# Point mutations in a minibinder against a Lawsonella YbaB/EbfC protein

The target is a YbaB/EbfC family DNA-binding protein from Lawsonella.

Target sequence: MSKNIYRTADRTITITCADNGDLLGIELHGNLSPARLSAELCRLHAKALPQYEQPYSNREIDSVMARLSEPPTPALAEIYGALHDSMATLRKAGEDLQAHPSEGSTEAVTVTISGRGCLTSVECKDKAKKLTANELATSLLEAYQQAKTAAQTYSEQWRTQLTAALEEINPVRVTRA

Starting binder sequence: MDEEEAEKFREEIVELFDSYFTRLSAYVSPESLREIRKTARKKMKEYFKRWEEVVEEERRRRR

All structures and binding effects described here are computed predictions, and none has been measured.

## 1. Mutant Y27W/R62I

The predicted effect of Y27W/R62I is neutral, so the starting binder remains the working design. In binder helix 1, W27 covers the same target residues as tyrosine (L97, Q98, G115 and R116), and its larger ring finds no new partner. Position 62, in helix 2, has no persistent target contact as either residue.

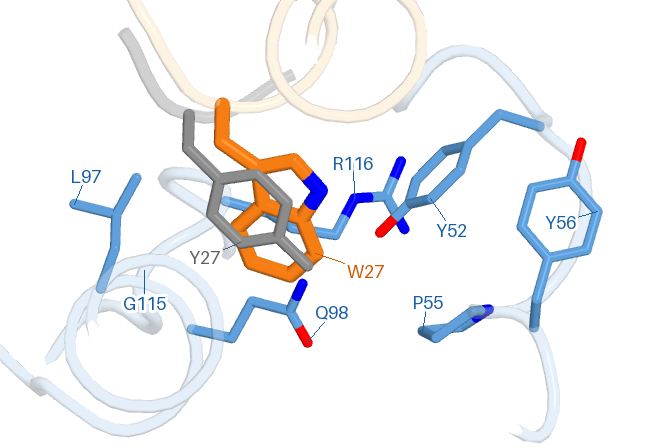
Close-up of Y27W with target L97, Q98, G115 and R116, showing the old side chain in gray, the new one in orange and target residues in blue. In every panel, a dashed line is a polar contact in that particular model; the text follows the consensus of the predictions, so the two can differ.

## 2. Mutant Y47L/W51M

For Y47L/W51M, predicted affinity stays level with the working design. In helix 2, L47 retains target A82, L83 and P171 but loses tyrosine's hydrogen bond to the I169 backbone. W51 lies across target L76, I79, Y80 and L83, whereas the slimmer methionine reaches only I79. These losses do not explain the level result.

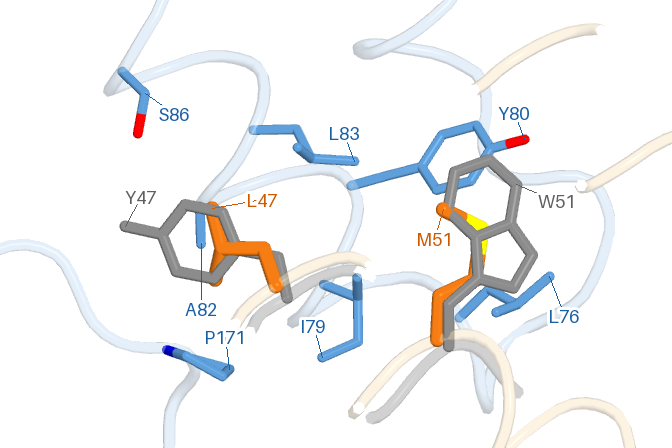
Close-up of Y47L/W51M with target L76, I79, Y80, A82, L83 and P171.

## 3. Mutant F21Y/Y27F

With F21Y/Y27F in place, the binder is predicted to match the working design. In helix 1, F21 rests against target L90, which the more polar tyrosine only grazes. F27 keeps all of tyrosine's partners, suggesting that the hydroxyl is dispensable there.

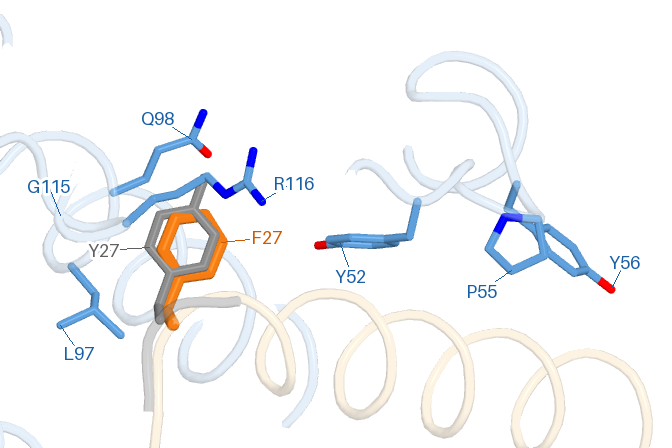
Close-up of Y27F with target L97, Q98, G115 and R116.

## 4. Mutant F9K/E58D

F9K/E58D shows unchanged binding in the prediction. In helix 1, lysine gives up phenylalanine's packing against target R67, L68 and Y80, only brushing Y80. In helix 2, the shorter D58 loses glutamate's hydrogen bond to target T73 and its contact with A75. Binder K42 gains a salt bridge to target E167, though compensation is unproven.

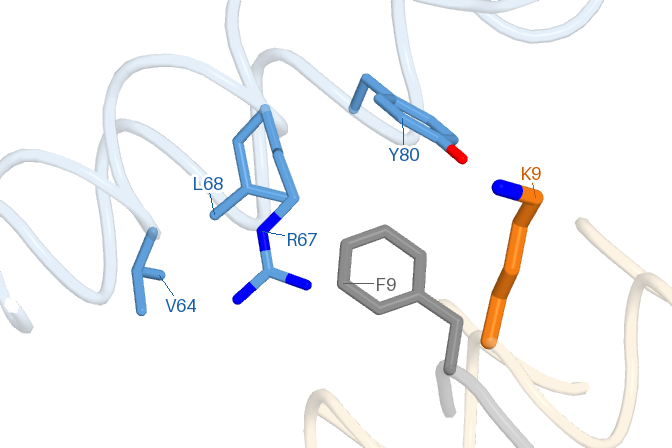
Close-up of F9K with target R67, L68 and Y80.

## 5. Mutant E35K/E58Q

The computed call on E35K/E58Q is neutral. In helix 2, E35K replaces a salt bridge to target R159 with contact between like charges. Q58 stays against target A75 but loses the hydrogen bond to T73. Both polar interactions may contribute little, as is common for those exposed to water.

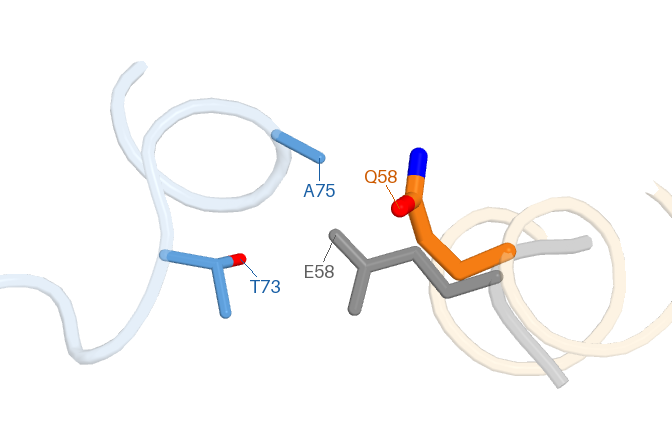
Close-up of E58Q with target T73 and A75.

## 6. Mutant Y27H/A40M

Y27H/A40M amounts to no predicted change. The smaller H27 keeps only target L97 among tyrosine's partners. In helix 2, A40 scarcely reaches target L166, while the longer methionine contacts S86, L90 and L166. The gain may offset the loss, but neither mutation is tested alone.

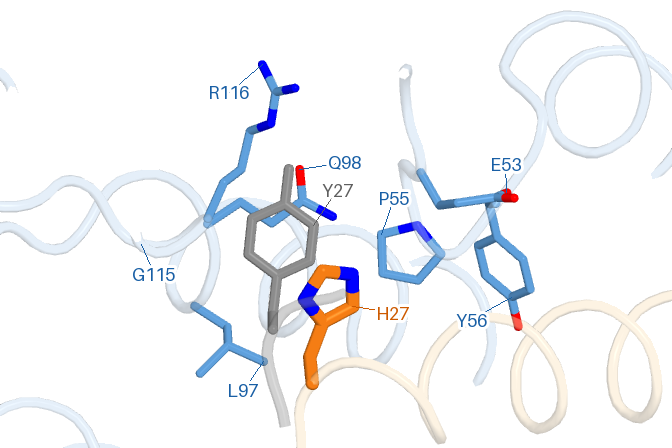
Close-up of Y27H with target L97, Q98, G115 and R116.

## 7. Mutant L24V/A26D

For L24V/A26D, expected affinity holds steady. In helix 1, the shorter V24 loses leucine's contact with target W158 and only skims L97. A26 sits against target Y52, which the charged aspartate hardly meets. Both sites loosen without an evident penalty.

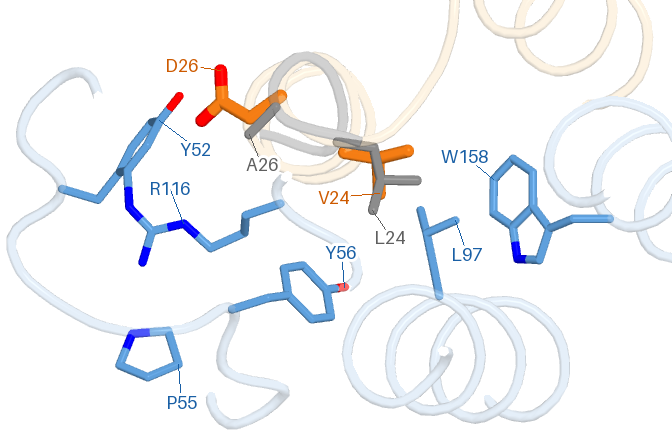
Close-up of L24V/A26D with target Y52, L97 and W158.

## 8. Mutant Y47L/V54L

Carrying Y47L/V54L, the binder is modelled as equal to the working design. L47 again keeps target A82, L83 and P171 without bonding to I169. Further along helix 2, V54 meets target A75, L76 and I79, but leucine meets only L76, so extra bulk buys no extra coverage.

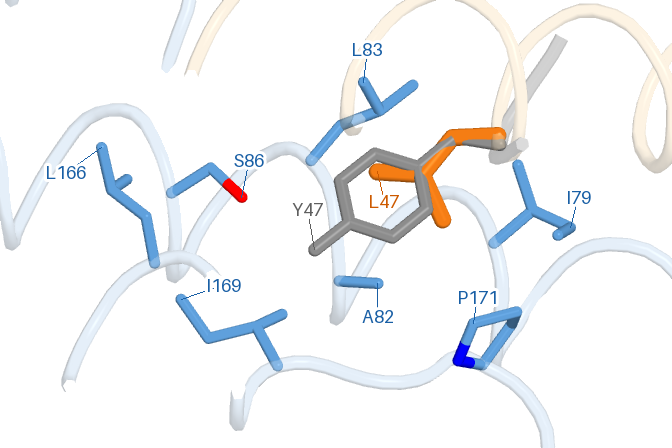
Close-up of Y47L with target A82, L83, I169 and P171.

## 9. Mutant E35A/E58S

E35A/E58S shows no shift in predicted binding. Alanine removes the salt bridge to target R159, and serine makes no lasting contact with target T73 or A75. This supports the inference that neither binder glutamate is essential.

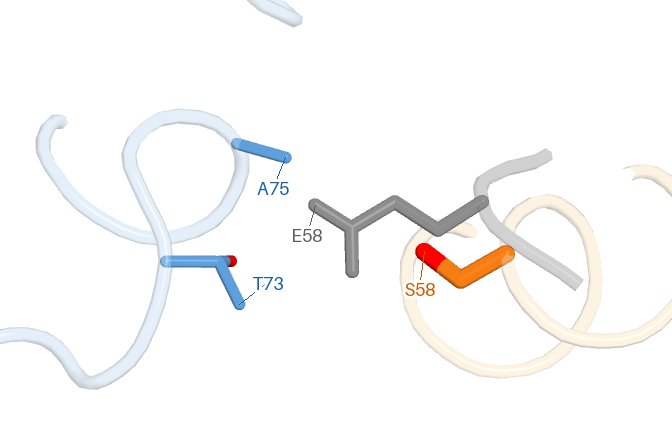
Close-up of E58S with target T73 and A75.

## 10. Mutant I13V/E35F

The prediction for I13V/E35F is neutral. In helix 1, I13 contacts target L83, while the smaller valine only brushes V64, L68 and L83. F35 lies against target R159, trading the salt bridge for aromatic packing, which arginine can also accommodate.

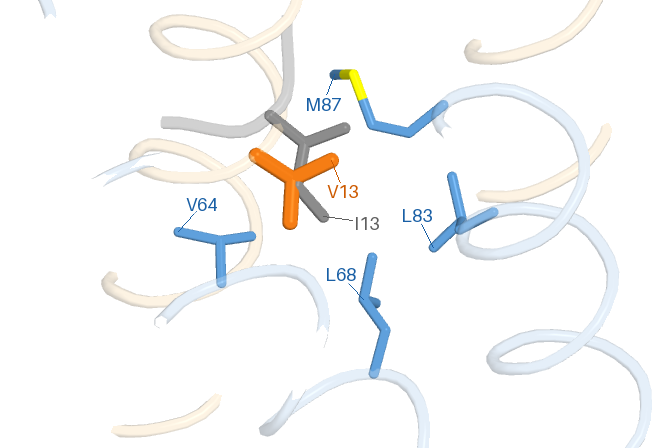
Close-up of I13V with target V64, L68 and L83.

## 11. Mutant F17Q/S19T

The predicted effect of F17Q/S19T is an improvement, and this mutant becomes the working design. In helix 1, Q17 keeps target M87 but loses phenylalanine's contacts with S86 and L90. S19 has no persistent partner, whereas threonine meets target Q54, P55, Y56 and I61 and hydrogen-bonds to the Y56 backbone. Binder E15 and L16 also gain contact with Y56.

Threonine's methyl and hydroxyl plausibly suit this loop, which offers both nonpolar surface and backbone polar groups. The gain belongs to the pair, however, since neither mutation is isolated.

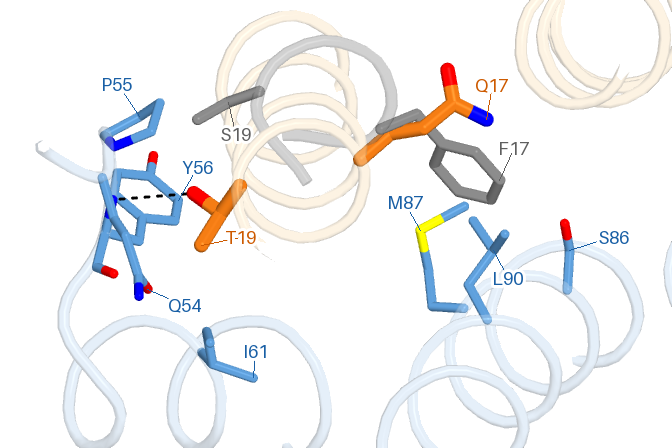
Close-up of S19T/F17Q with target Q54, P55, Y56, I61, S86, M87 and L90.

## 12. Mutant Y27H/K43Y

For Y27H/K43Y, predicted affinity is level with the new working design. H27 keeps target L97, Q98 and R116 and hydrogen-bonds to the G115 backbone. In helix 2, Y43 contacts target L166, E167 and N170 but lacks lysine's hydrogen bonds to N170 and the E167 and I169 backbones. Polar contacts shift without net benefit.

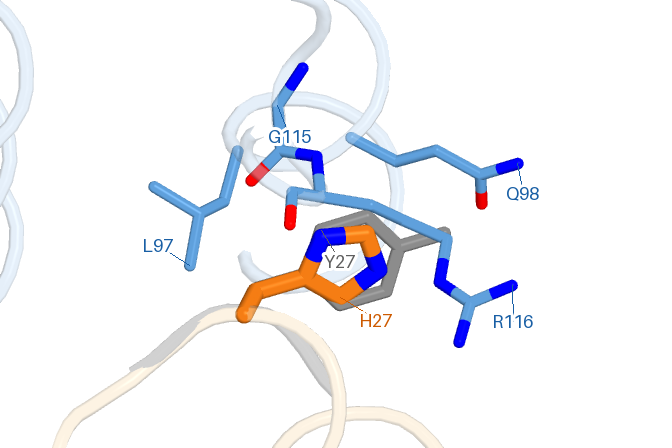
Close-up of Y27H with target L97, Q98, G115 and R116.

## 13. Mutant T19I/Y27I

With T19I/Y27I, the binder is expected to match the working design. Lacking a hydroxyl, I19 loses the backbone hydrogen bond and retains only target Y56. I27 keeps target L97, Q98 and R116 without an aromatic ring. The level result cautions against crediting the earlier gain to threonine's hydrogen bond alone.

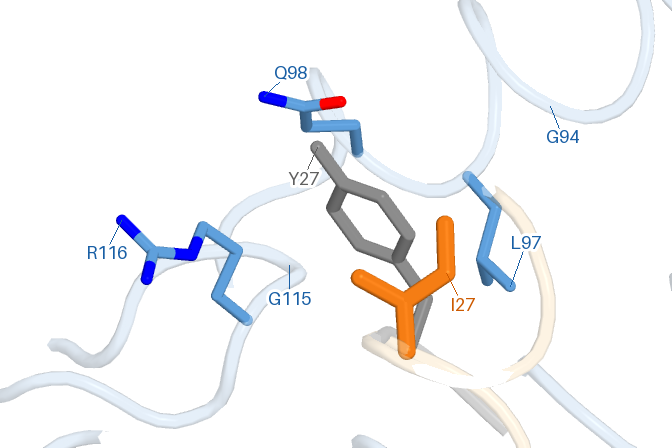
Close-up of Y27I with target L97, Q98, G115 and R116.

## 14. Mutant S32Q/T39K

S32Q/T39K leaves modelled binding unchanged. In helix 2, the longer Q32 contacts target R159 more fully than serine. T39 sits against target T163, L166 and E167, but lysine only grazes T163 and E167, despite its complementary charge to the latter. Elsewhere, binder F21, V28 and L33 gain target L90, L97 and W158, respectively, while binder E35 and K42 lose their salt bridges.

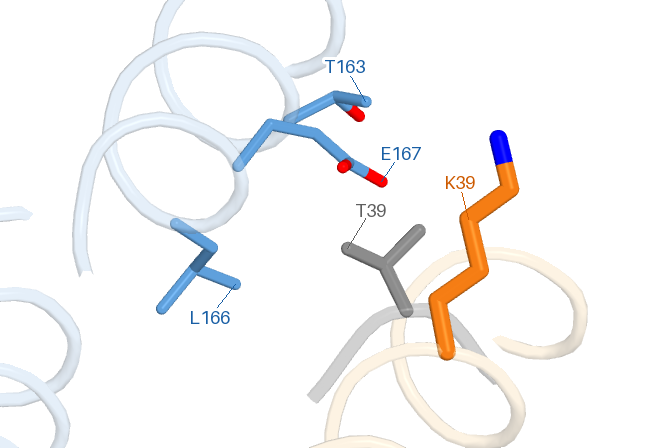
Close-up of T39K with target T163, L166 and E167.

## 15. Mutant L24I/R50Q

The computed verdict on L24I/R50Q is neutral. I24 preserves leucine's hydrophobic contact with target W158. In helix 2, Q50 keeps arginine's contact with target I79 and adds P171, suggesting that positive charge is unnecessary here.

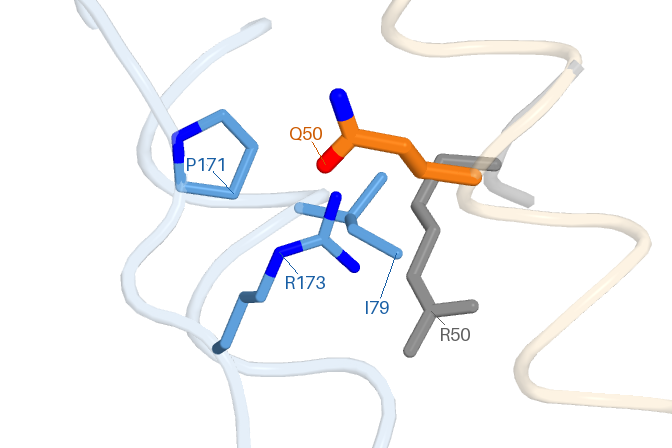
Close-up of R50Q with target I79 and P171.

## 16. Mutant E15V/T39Y

E15V/T39Y is a predicted improvement and becomes the working design. In helix 1, V15 keeps glutamate's contact with target Y56, presenting a nonpolar side chain to the ring. Y39 lies against target L166 and E167 and gives up T163.

Better hydrophobic matching may explain the gain, but the mutations are not separated. Binder F21, V28 and L33 gain the same contacts as in the neutral S32Q/T39K, so those alone do not account for it.

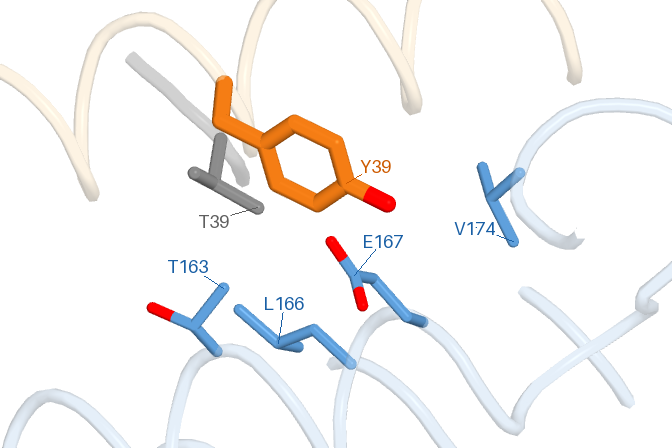
Close-up of T39Y with target T163, L166 and E167.

## 17. Mutant Q17L/R23I

For Q17L/R23I, predicted affinity stays level, and the working design is retained. L17 contacts target M87, as glutamine does. Also in helix 1, I23 stays against target Q54 but cannot form arginine's hydrogen bonds to Q54 and N58. The added hydrophobicity brings no net gain.

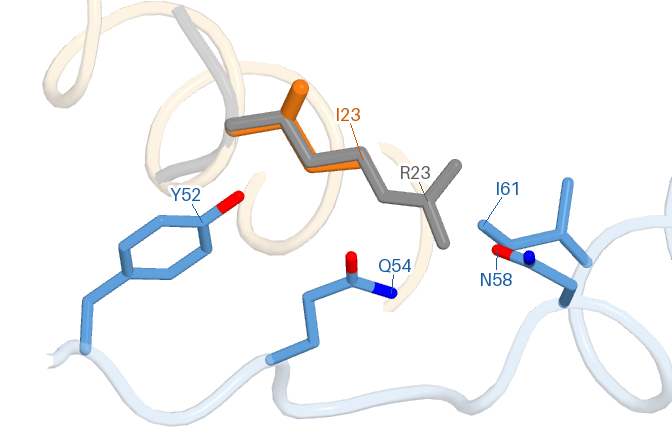
Close-up of R23I with target Q54 and N58.

## Final design and target preferences

The best design carries E15V/F17Q/S19T/T39Y. It is predicted to bind better than the starting binder, with a confidently modelled interface.

Final binder sequence: MDEEEAEKFREEIVVLQDTYFTRLSAYVSPESLREIRKYARKKMKEYFKRWEEVVEEERRRRR

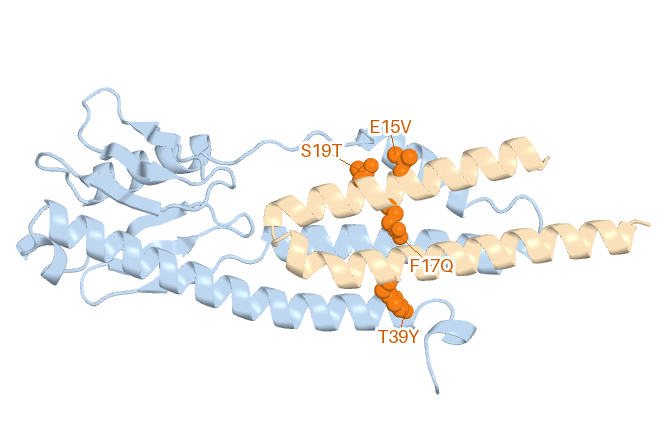
The final complex, with the target in pale blue, the binder in pale orange and side chains that differ from the start as orange spheres.

The predictions favor broad hydrophobic coverage by both binder helices. Binder L16 and Y20 cover the target surface around I61, V64, M87 and L90. Binder L24, V28, L33 and I36 gather around target W158 and L162, while Y47, F48 and W51 converge on target L83. These sites appear suited to aliphatic or aromatic side chains, although many are never mutated.

The gains come from pairs: glutamine at binder position 17 with threonine at 19, and valine at 15 with tyrosine at 39. They point toward compact side chains against the target's Y56 loop and an aromatic ring beside target L166 and E167. Binder position 27 accepts varied rings or isoleucine against target L97, and positions 35 and 58 need no negative charge.

No mutant is predicted to be clearly worse, so the cautions rest on contacts. The models favor avoiding lysine at binder positions 9 and 39, aspartate at 26, and smaller side chains at 13, 24 and 51, all of which loosen local packing. Added bulk or hydrophobicity does not by itself ensure better predicted binding.